Single edits to a minibinder against a DUF1905 domain-containing protein

The target is a DUF1905 domain-containing protein from Flavobacteriales.

Target sequence: MLFQAEILSFGENNLGYGPYFVIPTDLVEAHLKTTTTKRVKCTLNNSLTIDRAISLKDTMYYILINQPILKTLGVSFGDTIEVQLIADASKYGVEITDEMTEVLYQDPEGSTLFHKLTPGKQRTLILLINKIKSTQLRIEKSFVILEHLKKQNGKLDFEQLNEDFKKARSTTKF

Starting binder sequence: EETLEEFVRSALKQMARMRKSLNPEARAELDRAAAKLMRSAAELAAKGNISQREVNVFRVFFRLEHPPVAERVLQ

Predicted complex (target, then binder):
């Protein structure tokens, strides 16, 4: 799908969210009729392609971006950009949760280590998180996974990871 | 009596629990208060008093539940 979008920002209650843009609802609904995934390859101003997920809050579909992307494009808040979206179900071969996606965005070091894993290992970890129903537990275990990779110098050890999950005591019910 | 660490942790937990029952305006105000409190929690985490993971879990949870608002700020 192809459209024009204004680069927006959240106000003082953003909790650290960066810039974003809104996707016309009818375009998202048409897109979702042809695919089951909200993951997209997003091409901005016909010059930069990034991997993102279409998010929904209330009645608004949007995509989060960041300041480095704005700098690369040479644009600012309030500017209009051209956006092309193509379904990207193939990035991991499975759908990834919003929780794990956000954790990967917030922990660049952990994300780098996660993406150095083989595609099969990435898929296994994503599926492990997908099986969890609790948003809070998905977030917590996603962080535990990234912490595990940091402690293991980028290597996935399932026995130790299971121990790391058992030791995670900071779970807070929301 | 109650340490600053215990107060911060308890306050963030209560804010997270009550968020779903609030209207959008009240959620926005709560999120502003939570963001301010999370800055204090980050300082405590740097000292080892609150785990950094716990702060990060709250931050992600509030962001996922926060309605994005197109605020072209009146500045």

All structures and effects on binding described here come from a prediction model and are best read as plausible estimates, not as measurements.

The first mutant carries V60F in helix 3 of the binder, where the valine sits among target residues E102, V103, Q106, I139 and F143. The predicted effect is strongly negative, and the starting sequence remains the working design. The model cannot place the mutant reliably, which suggests that a phenyl ring is too large for this recess.

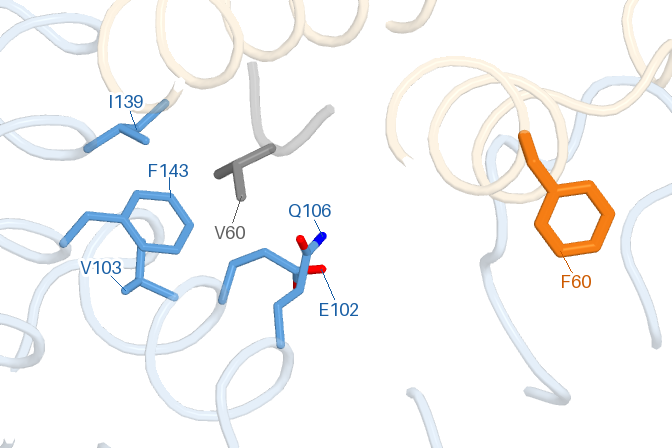
V60F laid onto the earlier pose, with the old side chain in gray, the new one in orange and target E102, V103, Q106, I139 and F143 in blue. Dashes in these pictures mark polar contacts in a single prediction; a bond that most other predictions lack is treated as absent in the text.

L64P replaces a helix 3 leucine that lies against target D98, E99, E102 and I139 and makes a backbone hydrogen bond to target K57. The calculation disfavors the edit, and it is dropped. No dependable binding mode emerges. Proline probably gives up the leucine's packing and may also distort the helix.

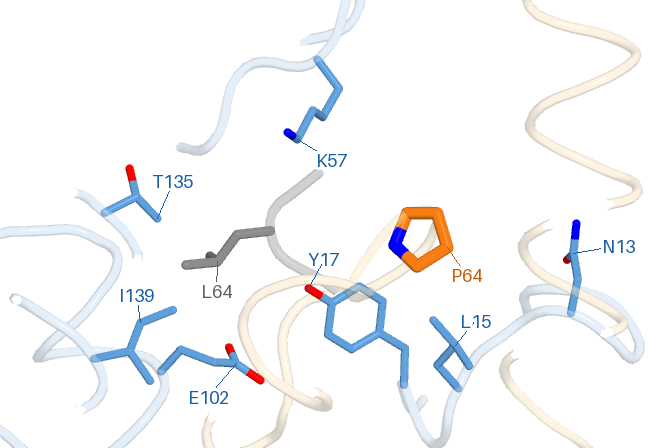
L64P laid onto the earlier pose, near target K57, E102, T135 and I139.

P67R changes a helix 3 proline that only grazes target K57 and D58. This mutant is strongly favored by the calculation and becomes the working design. The arginine forms a salt bridge with target D98, and the binder shifts. Binder L44 reaches target T172, binder F62 meets target F174 as A16 and V57 leave it, and binder R32 parts from target E12. A positive charge plausibly suits this acidic surface, although removing a proline from the helix may also contribute.

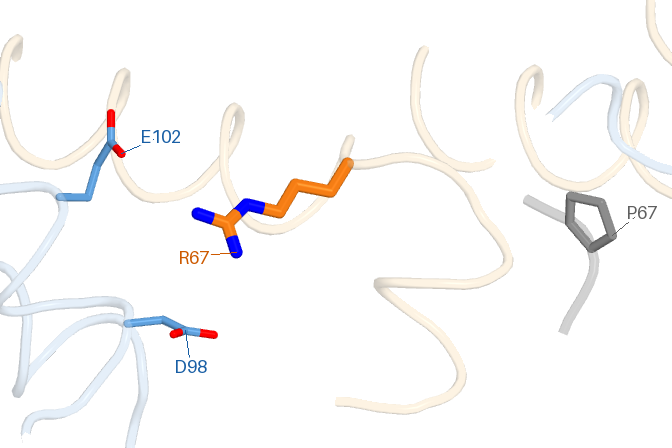
P67R with target D98 and E102, the old binder laid onto the new pose.

V57F enlarges a helix 3 valine that rests on target I139, E140 and F143. Its predicted effect is large and negative, so the valine stays. The complex is too uncertain to yield contacts, but the ring likely needs more room than this closely packed position offers.

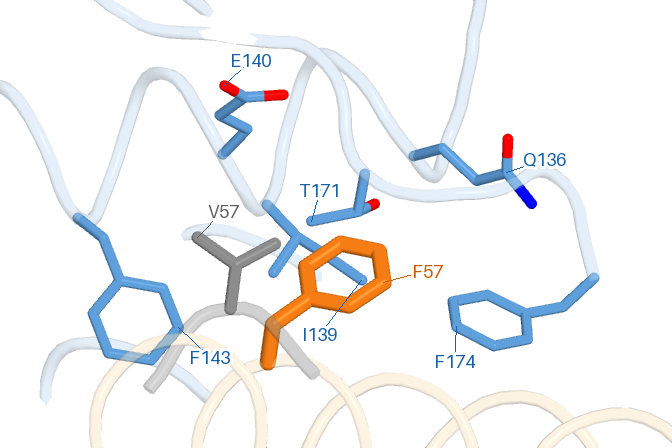
V57F among target Q136, I139, E140, F143 and F174.

H66I alters a helix 3 histidine that hydrogen-bonds to target N13 in the starting complex but has no consistent partner in the working design. The predicted effect is positive, and the edit is carried forward alongside P67R. The isoleucine has no consistent partner either. The binder shifts again, with its R67 now pairing with target E102 and its L44 leaving target T172. Since contacts at position 66 do not explain the gain, it may arise indirectly through the seating of the helix.

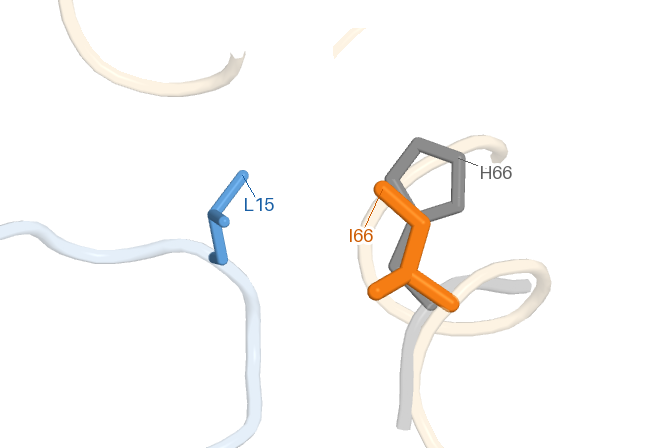
H66I near target L15, the old binder laid onto the new pose.

In helix 1, Q14R replaces a glutamine that makes no lasting contact with the target. The predicted effect is neutral, and the edit is not kept. The arginine also finds no partner, so its charge apparently adds nothing to the interface.

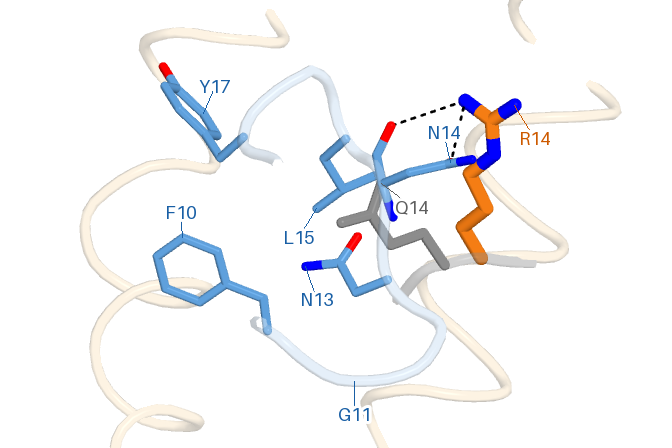
Q14R with target F10, N13, N14, L15 and Y17.

N56F puts an aromatic ring in place of a helix 3 asparagine that touches target F143. The mutant is disfavored by the calculation and set aside. The phenylalanine reaches target V103, Q106 and D107 as well as F143, but its neighbors rearrange. Binder R53 moves onto target F143, giving up V144 and the salt bridge with E147, while binder V57 loses target F143. The added packing seems to be worth less than the interactions it displaces.

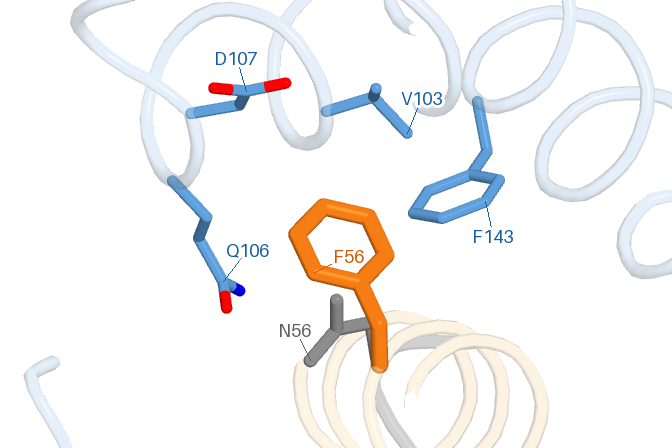
N56F beside target V103, Q106, D107 and F143.

S10N edits a helix 1 serine with no stable hold on the target. The calculation is indifferent to the change, and the serine is retained. The asparagine is equally unengaged, as expected of a position outside the interface.

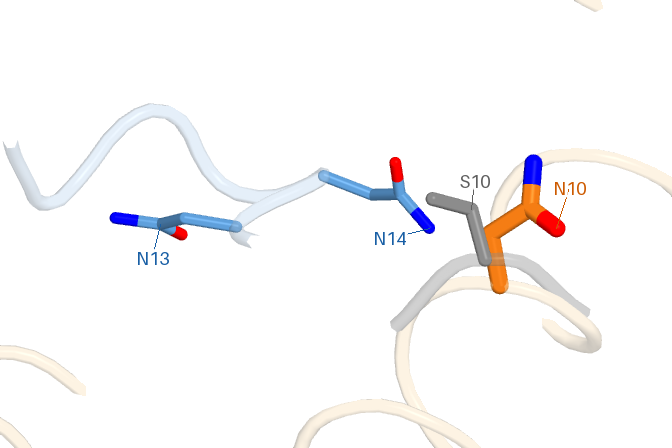
S10N with target N13 and N14.

L64E introduces an acid at the helix 3 leucine, which in the working design lies against target D98 and E99. The calculation strongly disfavors it, and the leucine stays. No reliable complex is obtained. A glutamate would probably be repelled by these acidic neighbors and, like the earlier proline, would forfeit the leucine's nonpolar packing.

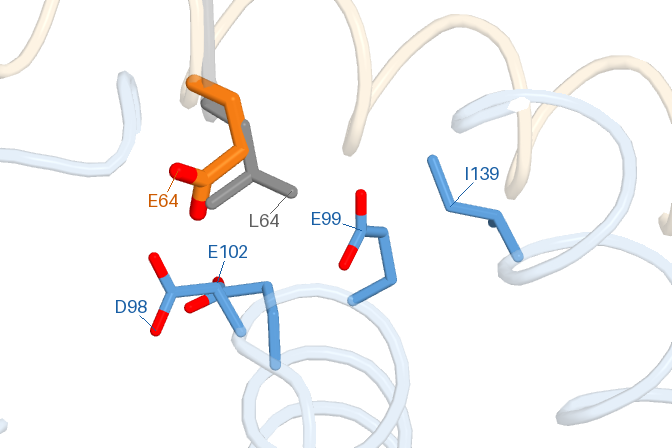
L64E laid onto the earlier pose, facing target D98, E99, E102 and I139.

E71D shortens a glutamate near the end of helix 3, which touches target S9 and G11 in the starting complex but has no persistent contact in the working design. The prediction is essentially unchanged, and the edit is not adopted. The aspartate merely brushes target Y62, and binder L44 regains target T172. Neither contact appears to count for much.

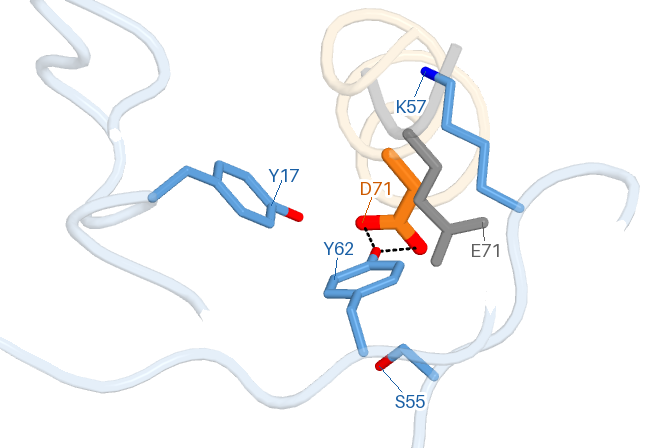
E71D near target Y17, S55, K57 and Y62.

V60E places a charge where the binder's valine is surrounded by target E102, V103, I139 and F143. Here the predicted effect is strongly negative, and the mutant is discarded. The binder takes up a different pose in which the glutamate has no regular contact with the target. Burying a carboxylate among nonpolar side chains, next to target E102, is presumably too costly.

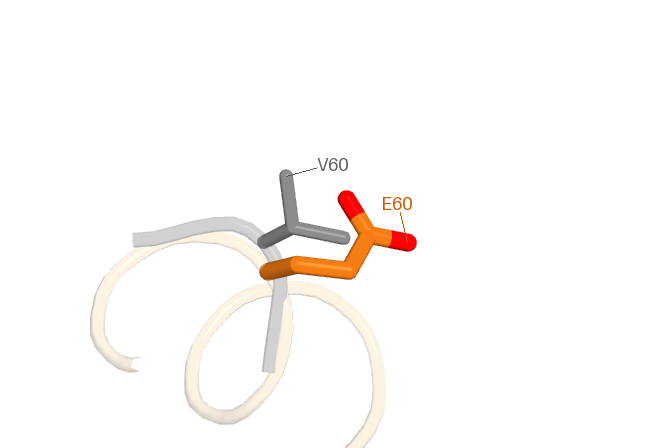
V60E with the old binder laid onto the new pose and no target residue close enough to be drawn.

F58R exchanges a helix 3 phenylalanine that leans on F174, the target's last residue. The edit has a negative predicted effect and is not retained. The arginine still lies against target F174, but the binder shifts, its F62 losing that residue and its F61 losing target Q136. New contacts from binder V57 to target F174 and from binder R63 to target E102 do not make up the difference. An aromatic ring probably supports the nonpolar cluster around F174 better than a flexible, charged chain does.

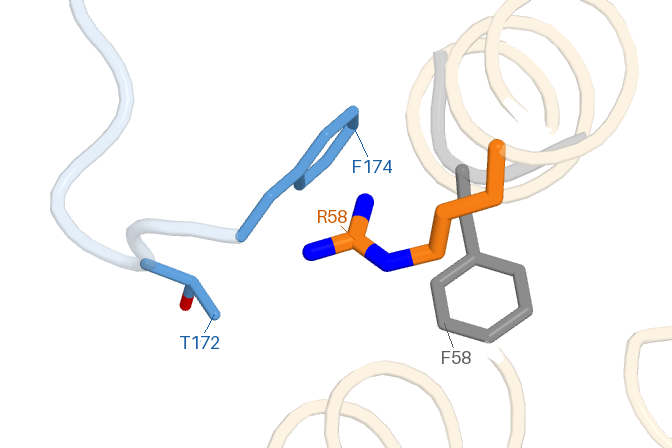
F58R with target T172 and F174.

S10Q returns to the helix 1 serine, which still lacks a partner on the target. The mutant is neither favored nor disfavored, so the working design stands. Glutamine establishes no contact despite its longer reach, which again suggests that this position tolerates different polar residues.

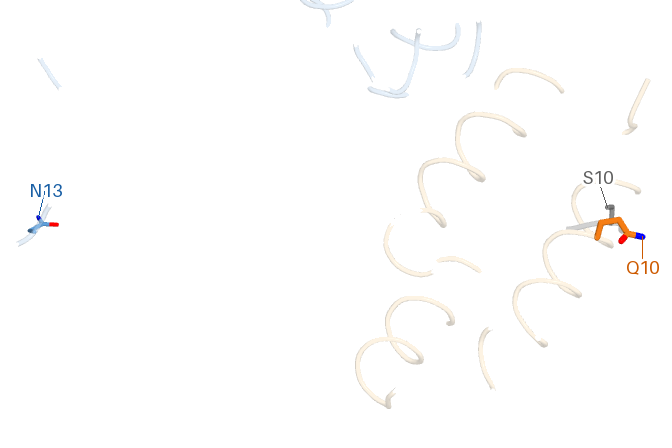
S10Q with target N13.

V73I slightly enlarges a valine at the end of helix 3 that has no settled contact with the target. The predicted effect is negligible, and the valine is kept. The isoleucine remains unengaged. Elsewhere, binder L44 meets target T172, binder I66 touches target L15, and binder R63 hydrogen-bonds to the backbone of that leucine. These contacts seem to be peripheral, since they bring no computed gain.

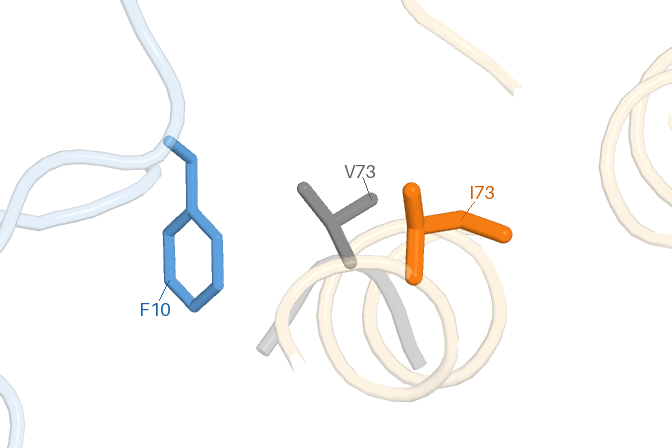
V73I with target F10.

R67K substitutes another basic residue for the binder arginine that forms a salt bridge with target E102. The calculation treats the two about equally, and arginine stays in the working design. The lysine rests against target Y17 and does not keep the salt bridge. That particular ion pair therefore looks dispensable. The advantage over proline may lie in a positive charge near an acidic surface, in a more regular helix, or in both.

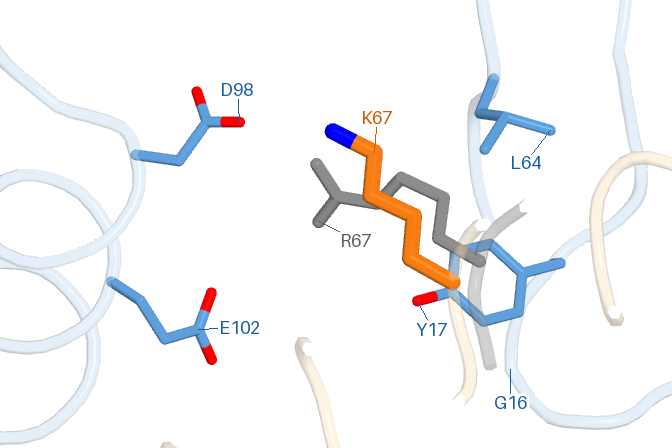
R67K among target G16, Y17, D98 and E102.

V60F is tried again, now with H66I and P67R present and the valine in contact with target E102, V103, I139 and F143. The edit is strongly disfavored by the calculation and is dropped. This time the ring is modelled in place, touching the same target residues and also Q106. However, binder R59 loses its hydrogen bond to target Q106, binder F61 loses target I139, and binder F62 loses target F174. Added contacts from binder L44 to target T172 and from binder I66 to target L15 do not compensate. The ring appears to fit only by prying its neighbors off the target.

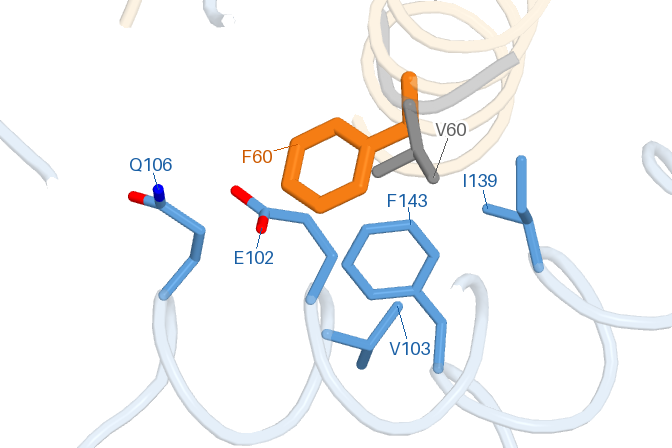
V60F among target E102, V103, Q106, I139 and F143.

The best design overall carries H66I and P67R. The calculation strongly favors it over the starting binder and predicts its interface with confidence.

Final binder sequence: EETLEEFVRSALKQMARMRKSLNPEARAELDRAAAKLMRSAAELAAKGNISQREVNVFRVFFRLEIRPVAERVLQ

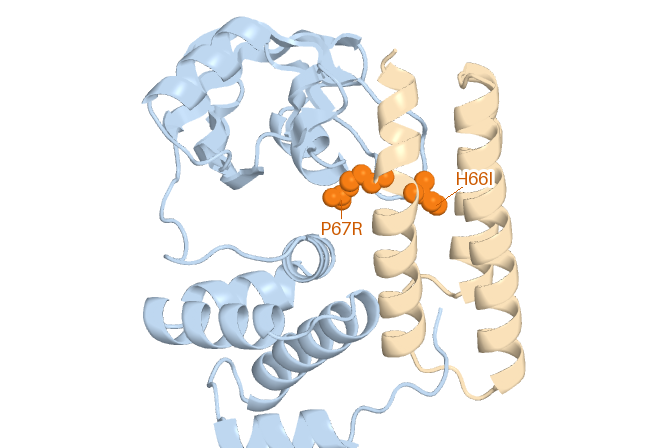
The whole final complex, with the target in pale blue, the binder in pale orange and the side chains changed by H66I and P67R as orange spheres.

The predictions favor a binder that lays helix 3 across the target's nonpolar patch of V103, I139 and F143. At the center, binder positions 57 and 60 do best with a small nonpolar side chain, valine among those tried. Phenylalanines at binder positions 58, 61 and 62 gather around target F174, with F61 also covering target T135, Q136 and I139. Only position 58 of this cluster is tested, and there the ring is preferred to arginine. At binder position 64, leucine is favored against target D98 and E99.

Around this core, the modelled interface matches acidic target residues with basic ones. Binder R53 pairs with target E147, and arginine or lysine serves about equally at binder position 67, near target D98 and E102. Binder R59 adds a hydrogen bond to target Q106, although neither it nor R53 is tested directly. Isoleucine is preferred to histidine at binder position 66 without a steady contact of its own, while the edits tried at positions 10, 14, 71 and 73 make little predicted difference. The calculation argues against bulky rings at binder positions 56, 57 and 60, acids at 60 and 64, and proline at 64 or 67. A larger side chain that touches more of the target can still lower predicted binding when its neighbors lose their own contacts.